Side-chain replacements in an antibody Fv directed at a YlxP-like protein

The target was a YlxP-like protein, taken as this sequence: MWIGWIEFDILLGDVQSLKEKRSVVRPLIAEVKRRFDVSVAEVGDHDQYRRTRLGVGLVAADRAHLVEVLAAVERLVAARPEIELLSARQRELHSED

The starting binder was an antibody Fv with these heavy and light variable domains: VH: QVQLQESGPGLVKPSETLSLTCTVSGFSVSDDDLHWVRQAPGKGLEWLGVITEDRSPLYNTPFTSRLTISVDTSKNQFSLKLSSVTAADTAVYYCARLYKHVLDHWGQGTLVTVSS VL: EIVLTQSPDFQSVTPKEKVTITCRASQSLYKILHWYQQKPDQSPKLLIKHASTLDSGIPSRFSGSGSGTDFTLTINSLEAEDAATYYCQQGLSARATFGQGTKLEIK

Folding the sequences together gives this model.
């Protein structure tokens, strides 16, 4: 079994409340979940209005499929006009490792 | 008319739980970020935490193990519970809303005294 | 963690004098710094938002300036009712950090 994840460091625009932050981040999470069969969560920078970290993860039998899905998620996130993707860190692990 | 008003017991015994409710009118608790701030006698303002309708509160670091903030949209209220209180928790407690990026309206404040 | 340091802590002032209060931030806030006035036994009242914009109903003798890490609140001709404690507050993060306060009293 393969498990993989990607962590995004994201800069948000002119956001100055948690409600405004949610209105930018929730649609992004919803779009990723709509397009891909993955787990998605905010994993950091909860107290920063203009910054968030998103984690995306999945399990697969095939490493090539896992890597392909994570790459597609990265392309979707990087293409969002309302955010700036600062970094993306991908990892994968086989369950026998 | 936008209004916030704190309510709860004015006297709490050491080691017990301080419990306060902020009742709001003129806006919905679902519309804005909602803050708790306190002020010990003769001291400055100390931010305690913030909550939104998503019910994912953020707490000031020293209070993380003792503080719970919650919202009740049906009653248009949000609440604060601070466990294991000591005399150091004696303060005036304020609720406030964040509107158009600033804490524009505050409650009148309620003094809570921690004493045996 | 954003730290706000006000100066001075306390000032005794004569009516009609110009008063200057400073707030220094541990990191750049851009212009996202707000000023509050608190009179004895009252809740804080918003004075100035985003460094320099007066809130509605605030007298024009109050002004604010600055950006980045250094901010200033000015009262150009002090009135007796301006005796209060003044706080700066950063709005860059959800942690509504306040300065330690500056108390003004009338001589």
């Amino acid at each position: 079994m393969w498990i993989g994840w990607i962590e995004f460091d994201i800069l948000l625009g002119d956001v100055q409340s948690l409600k405004e932050k949610r209105s930018v981040v929730r649609p992004l999470i919803a779009e990723v979940k709509r397009r891909f069969d993955v787990s998605v969560a905010e994993v950091g920078d909860h107290d920063q209005y203009r910054r968030t970290r998103l984690g995306v993860g999945l399990v697969a039998a095939d490493r090539a499929h896992l890597v392909e899905v994570l790459a597609a998620v990265e392309r979707l996130v990087a293409a969002r006009p309302e955010i700036e993707l600062l970094s993306a860190r991908q990892r994968e692990l086989h369950s026998e490792d | 008319q936008v209004q916030l008003q704190e309510s709860g017991p004015g006297l709490v015994k050491p080691s017990e739980t301080l419990s306060l409710t902020c009742t709001v009118s003129g806006f919905s608790v679902s519309d804005d970020d909602l803050h708790w701030v306190r002020q010990a006698p003769g001291k400055g303002l100390e931010w305690l935490g913030v909550i939104t309708e998503d019910r994912s509160p953020l707490y000031n670091t020293p209070f993380t193990s003792r503080l719970t903030i919650s919202v009740d949209t049906s009653k248009n209220q949000f609440s604060l519970k601070l466990s294991s209180v000591t005399a150091a928790d004696t303060a005036v407690y304020y609720c406030a809303r964040l509107y158009k990026h600033v804490l524009d309206h505050w409650g009148q404040g309620t003094l809570v005294t921690v004493s045996s | 963690e954003i730290v706000l340091t006000q100066s001075p802590d306390f000032q005794s002032v004569t009516p009609k004098e110009k008063v200057t209060i400073t707030c220094r931030a541990s990191q750049s806030l851009y212009k996202i710094l707000h000023w509050y006035q608190q009179k004895p036994d009252q809740s804080p009242k918003l004075l100035i938002k985003h460094a320099s914009t007066l809130d509605s109903g605030i007298p024009s003798r109050f002004s604010g300036s600055g950006s980045g890490t250094d901010f200033t609140l000015t009262i150009n001709s002090l009135e007796a009712e301006d005796a209060a404690t003044y706080y700066c507050q950063q709005g860059l993060s959800a942690r509504a950090t306040f300065g330690q306060g500056t108390k003004l009293e009338i001589k």

The site comprised a helical stretch of the target bearing Leu18, Lys19, Arg22 and Arg26, the loop residues Gln16 and Ser17 that lead into it, and a second loop running from His46 to Arg50. Antibody residues are always marked heavy or light here, and all others belong to the target. Numbering is sequential along each chain and follows no antibody convention. All structures and outcomes were computed rather than measured, and real binding may differ. Each mutant was made from, and compared with, the best design up to that point, called the parent.

The complex formed by the mutant bearing phenylalanine in place of heavy Thr52 and tyrosine in place of light Ile32 was predicted to be far looser than that of the starting parent. The threonine, in CDR-H2, had rested against Leu18, and the isoleucine, in CDR-L1, against Gln16. The mutant could not be placed reliably on the target. Crowding by a new ring was plausible, but neither replacement could be singled out, and neither was kept.

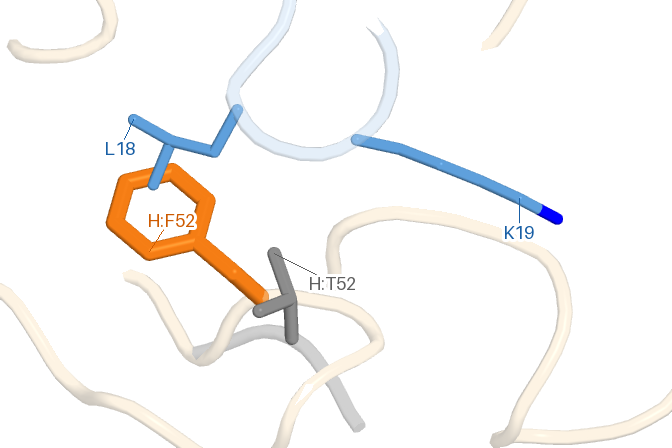
Phenylalanine (orange) in place of heavy Thr52 (gray), overlaid on the parent's pose, with target Leu18 and Lys19 in blue. Dashes in these pictures mark polar contacts in a single prediction; some don't hold up in repeat predictions, and the text doesn't count them.

When it came to asparagine in place of heavy Asp33, predicted binding became much worse. This CDR-H1 aspartate had lain against Ser17 and Leu18 and hydrogen-bonded to the backbone of Leu18 and Lys19, whereas asparagine gave no dependable bound structure. The first turn of a helix exposes backbone NH groups that suit a carboxylate. Since asparagine is nearly the same size but neutral, the loss probably reflected the missing charge and acceptor oxygen. The aspartate stayed.

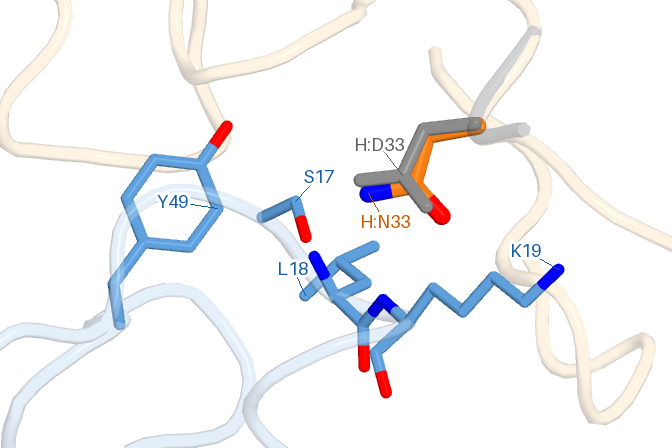
Asparagine in place of heavy Asp33, superimposed on the parent's pose beside target Ser17, Leu18 and Lys19.

Carrying arginine in place of heavy Asp33 and serine in place of heavy Asp54, the binder was expected to attach far less firmly. The first aspartate had held the helix backbone, and the second, in CDR-H2, had leaned on Arg22. The new contacts could not be assigned, but a long cation seemed ill suited to the start of a helix lined with basic residues. Both replacements were dropped.

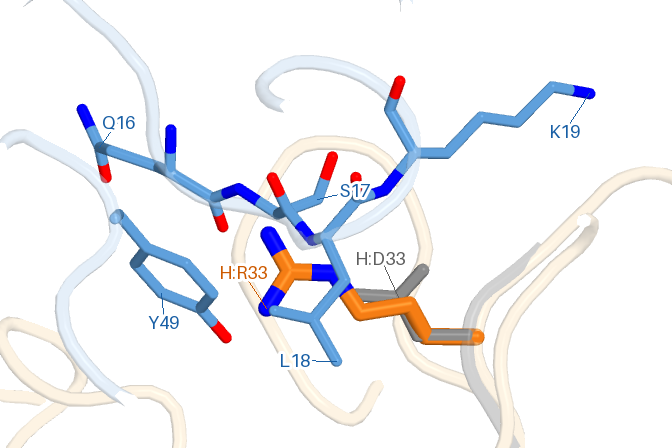
Arginine in place of heavy Asp33, laid onto the parent's pose near target Gln16 through Lys19.

As a variant of the parent, the mutant with serine in place of heavy Asp31 and asparagine in place of heavy Asp33 was modelled as a much weaker binder. Heavy Asp31 had bonded to Lys19 through its backbone, which serine could in principle also do, although no trustworthy complex emerged. The asparagine had already caused a large loss alone, so little could be learned about the serine. The parent was retained.

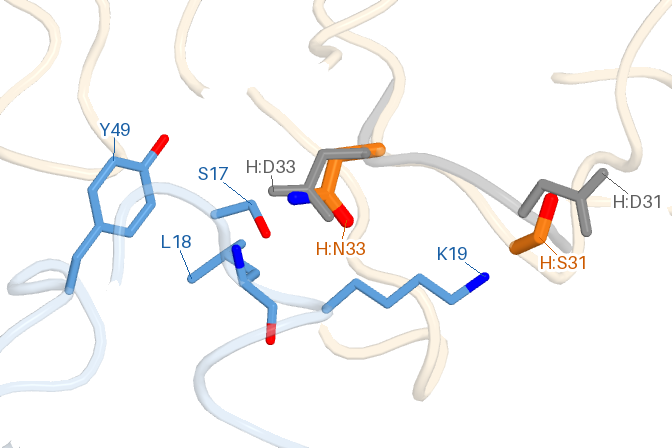
Serine and asparagine in place of heavy Asp31 and Asp33, overlaid on the parent's pose with target Ser17, Leu18 and Lys19.

In computed binding, the mutant with serine in place of heavy Asp54 and phenylalanine in place of heavy Leu98 was severely impaired. The aspartate had touched Arg22 and the CDR-H3 leucine had touched Ser17, while the mutant's position on the target was uncertain. Either the loss of an acid near arginine or the extra bulk beside Ser17 might have been responsible. Neither replacement went forward.

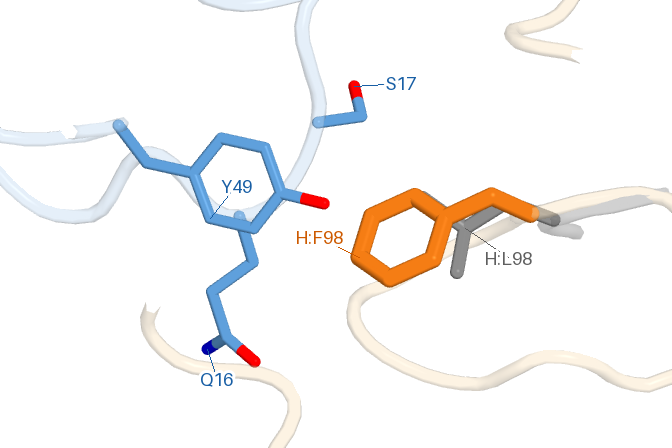
Phenylalanine in place of heavy Leu98, set on the parent's pose near target Gln16, Ser17 and Tyr49.

With asparagine in place of heavy His101, predicted binding improved. The CDR-H3 histidine had lain against Gln16 and hydrogen-bonded to Glu20. Asparagine gave up the bond to Glu20, stayed against Gln16, and formed a main-chain hydrogen bond with the backbone of that residue. A smaller polar side chain may have let the two loops fit together more comfortably. This mutant became the parent.

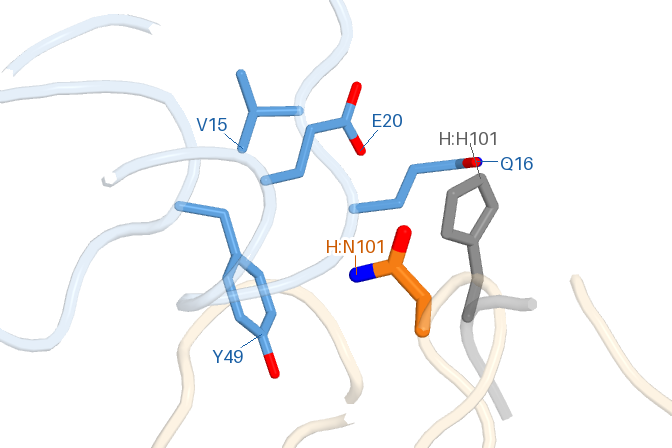
Asparagine in place of heavy His101, with target Val15, Gln16, Glu20 and Tyr49.

The complex with glutamate in place of heavy Ser30 and methionine in place of heavy Thr52 was computed to be much looser than the parent's. The backbone of the CDR-H1 serine had bonded to Lys19, and in this parent the threonine both touched Leu18 and hydrogen-bonded to Arg22. No clear binding mode remained. Methionine is longer than threonine and lacks its hydroxyl, which offered one explanation, though the glutamate could have contributed. The pair was set aside.

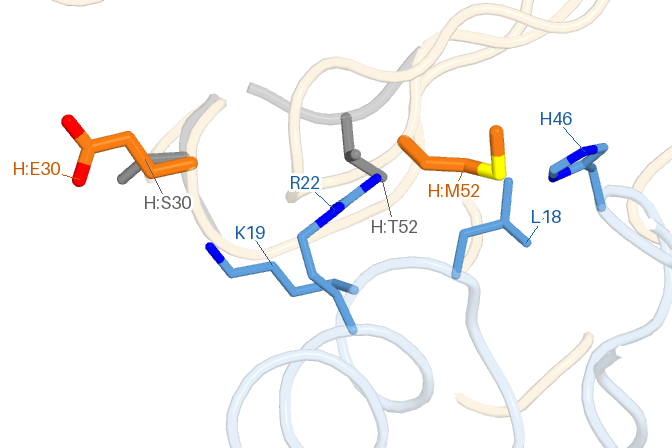
Glutamate and methionine in place of heavy Ser30 and Thr52, superimposed on the parent's pose with target Leu18, Lys19 and Arg22.

For asparagine in place of heavy Asp33, glutamate in place of heavy Arg55 and tyrosine in place of heavy Leu58, modelled binding became far worse. In CDR-H2, the arginine had sat against Arg22 and near the likewise positive Lys21, and the leucine had met His46 and Asp47. The mutant could not be positioned with confidence. Glutamate might have eased the repulsion, but losing the aspartate at the helix backbone could have masked any benefit. None was adopted.

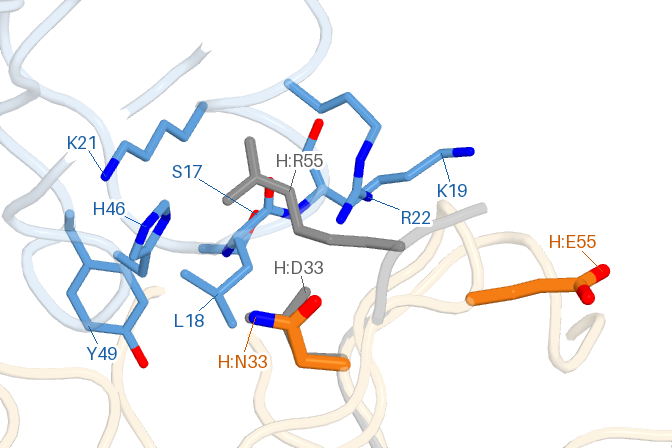
Asparagine and glutamate in place of heavy Asp33 and Arg55, laid onto the parent's pose near target Leu18, Lys19, Lys21 and Arg22.

Carrying aspartate in place of heavy Glu53, leucine in place of light Ser93 and phenylalanine in place of light Ala94, the binder was predicted to hold much less firmly. The CDR-H2 glutamate had only grazed Lys19, as the CDR-L3 serine had Asp47, Gln48 and Tyr49. The alanine, however, had nestled among Leu18, Asp47 and Tyr49, its backbone bonded to that of Asp47. A ring may not have fitted there, but no reliable structure was obtained to confirm this. The parent stood.

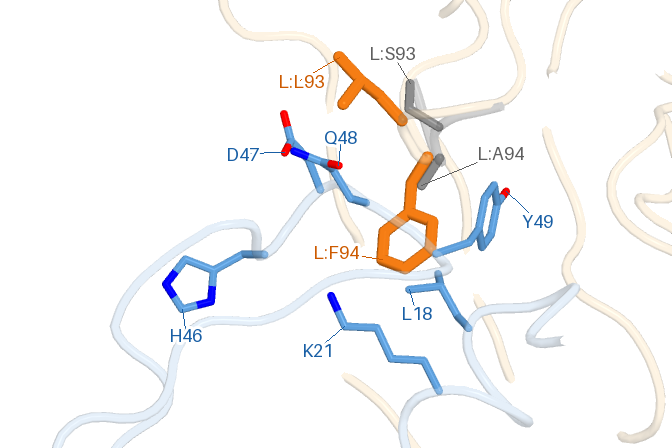
Leucine and phenylalanine in place of light Ser93 and Ala94, with target Leu18, Asp47, Gln48 and Tyr49.

The mutant with serine in place of heavy Thr52, phenylalanine in place of light Ile32 and leucine in place of light Ala96 was predicted to be a stronger binder than its parent. Serine only brushed Leu18 and Lys19, where threonine had engaged Leu18 and Arg22. Phenylalanine lay against Arg50, which isoleucine had scarcely reached, and the CDR-L3 leucine lightly touched Tyr49, where alanine had made no lasting contact. Light Ser93 also gained a hydrogen bond to the Asp47 backbone. Aromatic rings pair well with arginine, a plausible source of the gain, but no replacement was tested alone. All three passed into the new parent.

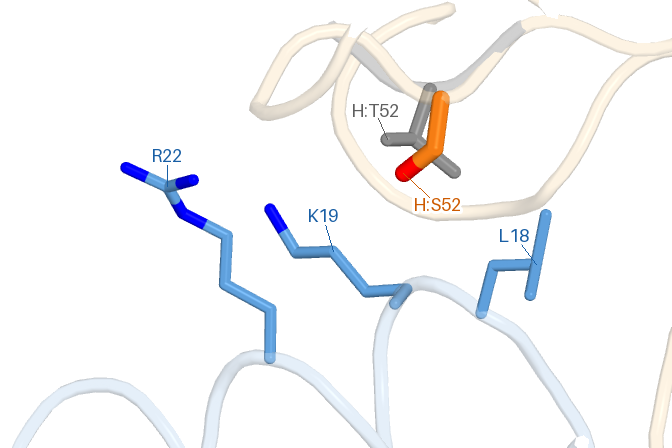
Serine in place of heavy Thr52, with target Leu18, Lys19 and Arg22.

In expected binding, the mutant with aspartate in place of heavy Arg55 and proline in place of heavy Ser56 was improved. The arginine had pressed a positive side chain against Arg22. Aspartate kept that contact and formed salt bridges with Arg22 and Arg26. Nearby, heavy Asp54 gained a salt bridge to Arg26 and heavy Ser52 settled against Leu18. Charge complementarity was the likeliest explanation. Neither serine nor proline at heavy position 56 touched the target steadily, although proline might have helped by stiffening CDR-H2. Both replacements were carried forward.

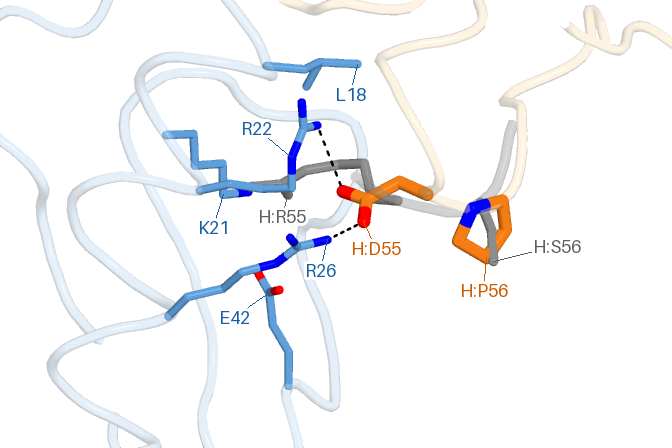
Aspartate and proline in place of heavy Arg55 and Ser56, with target Lys21, Arg22 and Arg26.

With tryptophan in place of heavy Asp33 and tyrosine in place of heavy Asn101, computed binding weakened sharply. Both original residues had approached the target's main chain, the aspartate at Leu18 and Lys19 and the asparagine at Gln16. The mutant had no well-defined placement. Large rings probably fitted poorly at such close quarters, and the carboxylate was again missing. The parent was unchanged.

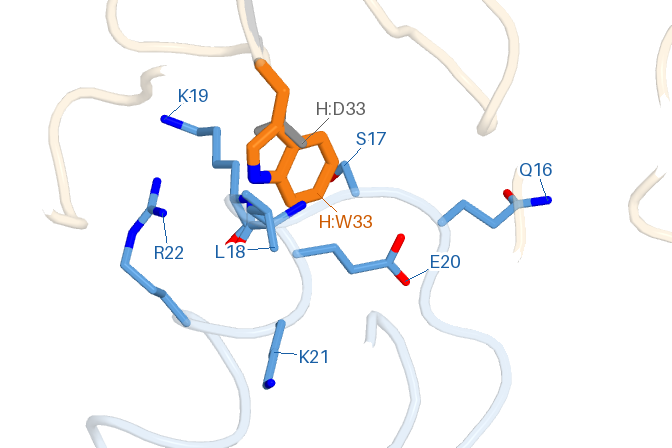
Tryptophan in place of heavy Asp33, overlaid on the parent's pose along target Gln16 through Arg22.

The complex bearing isoleucine in place of heavy Asn101 was predicted to be far looser than the parent's. Isoleucine preserved both the packing and the backbone bond with Gln16 and added a contact with Tyr49, while heavy Lys100 came against Gln16. Elsewhere, heavy Ser52 left Leu18, heavy Glu53 lost a salt bridge to Lys19, and light Gly91 lost a backbone hydrogen bond to Arg50. The branched, nonpolar side chain may have shifted the whole Fv, and the bond to Gln16 was evidently insufficient by itself. Asparagine was kept.

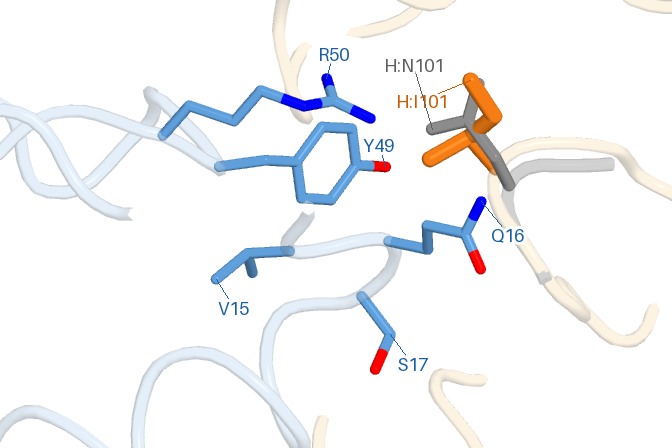
Isoleucine in place of heavy Asn101, with target Gln16, Tyr49 and Arg50.

In the case of phenylalanine in place of heavy Asp32 and proline in place of heavy Asp33, predicted binding became much worse. The first aspartate had merely skimmed Lys19, whereas the second had bonded to the helix backbone, which a proline side chain cannot do. That loss seemed the likelier cause, though the bound structure was unresolved and either replacement could have distorted CDR-H1. Both were discarded.

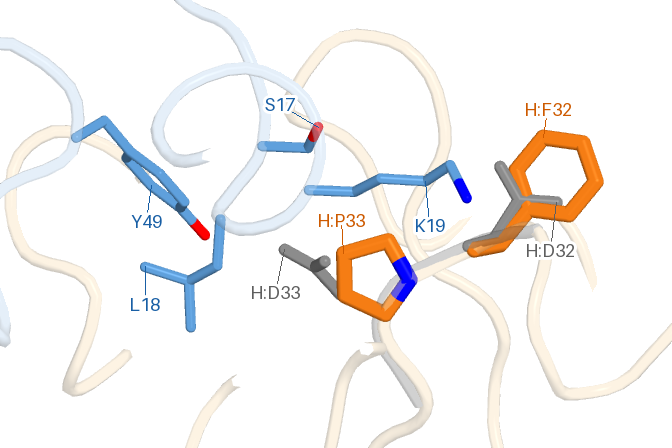
Phenylalanine and proline in place of heavy Asp32 and Asp33, set on the parent's pose beside target Ser17, Leu18 and Lys19.

Carrying serine in place of heavy Asp33 and phenylalanine in place of light Ser93, the binder was expected to attach far more weakly. The replacements removed hydrogen-bonding partners for the target backbone in both parts of the site, at Leu18 and Lys19 and at Asp47. No convincing complex was found, and the two effects could not be separated. The parent remained.

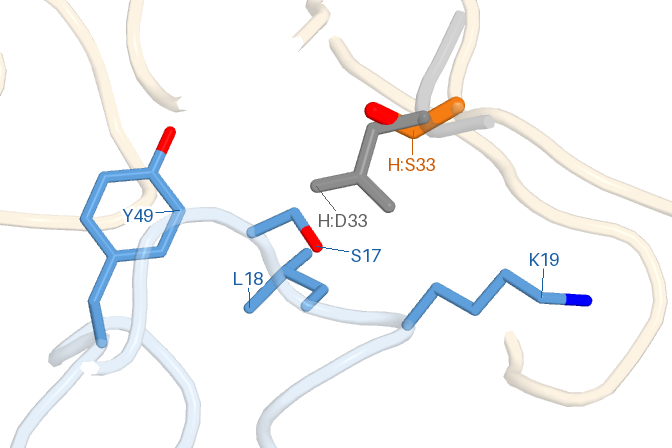
Serine in place of heavy Asp33, superimposed on the parent's pose with target Ser17, Leu18 and Lys19.

Relative to the parent, the mutant with arginine in place of heavy Asp55 and asparagine in place of heavy Leu58 was modelled as a far weaker binder. The aspartate's salt bridges to Arg22 and Arg26 disappeared, and although arginine paired with Glu42, it lay against the positive Lys21. Asparagine touched Asp47, as leucine had. Hydrogen bonds from heavy Ser52 to Arg22 and light Gly91 to Arg50 were lost, while others formed from heavy Glu53 to Arg22 and heavy Asn101 to Gln16. The charge reversal probably mattered, but its share was not isolated. Neither replacement was kept.

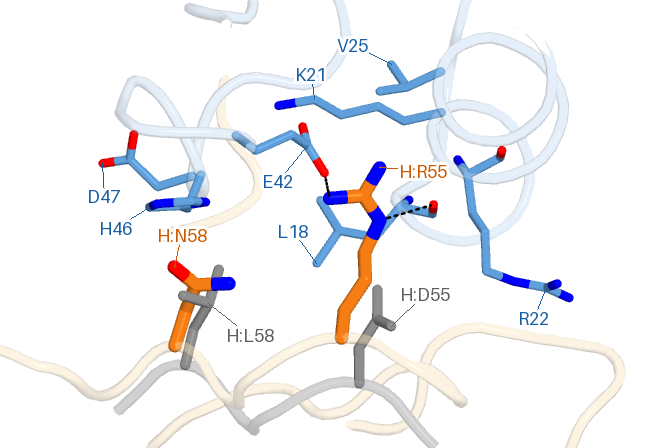
Arginine and asparagine in place of heavy Asp55 and Leu58, with target Lys21, Arg22, Glu42 and Asp47.

The best design overall differed from the start by heavy Ser52, Asp55, Pro56 and Asn101, and by light Phe32 and Leu96. It was predicted to bind far better than the starting Fv, and its interface was modelled with confidence.

Its sequences were: VH: QVQLQESGPGLVKPSETLSLTCTVSGFSVSDDDLHWVRQAPGKGLEWLGVISEDDPPLYNTPFTSRLTISVDTSKNQFSLKLSSVTAADTAVYYCARLYKNVLDHWGQGTLVTVSS VL: EIVLTQSPDFQSVTPKEKVTITCRASQSLYKFLHWYQQKPDQSPKLLIKHASTLDSGIPSRFSGSGSGTDFTLTINSLEAEDAATYYCQQGLSARLTFGQGTKLEIK

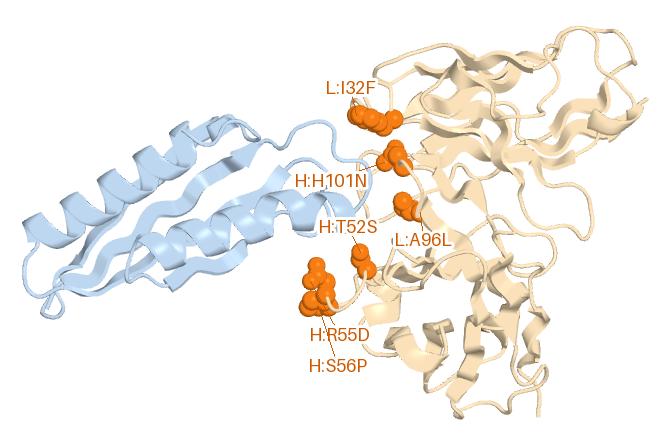
The whole final complex, with the target in pale blue, the binder in pale orange and the side chains that differ from the start as orange spheres.

Taken together, the predictions favored an acidic heavy-chain surface facing the target's basic helix. The clearest preference was for aspartate at heavy position 33, bonded to the backbone of Leu18 and Lys19. Every mutant lacking it fared much worse, even with asparagine as the sole replacement. Heavy Glu53, Asp54 and Asp55 together met the charges of Lys19, Arg22 and Arg26, while heavy Val50, a small hydroxyl residue at heavy position 52 and light Ala94 surrounded Leu18. On the adjoining loop, heavy Leu98 covered Ser17, and the compact, polar asparagine at heavy position 101 suited Gln16 better than histidine or isoleucine did.

At the second loop, the favored design set light Phe32 against Arg50 and light Arg95 against Asp47, with hydrogen bonds from the small light residues Gly91, Ser93 and Ala94. The predictions argued against replacing heavy Asp33 or putting isoleucine at heavy position 101. Less certainly, because these replacements came in combinations, they also argued against positive charge at heavy position 55 and against added bulk at heavy positions 52 and 98 or light positions 93 and 94.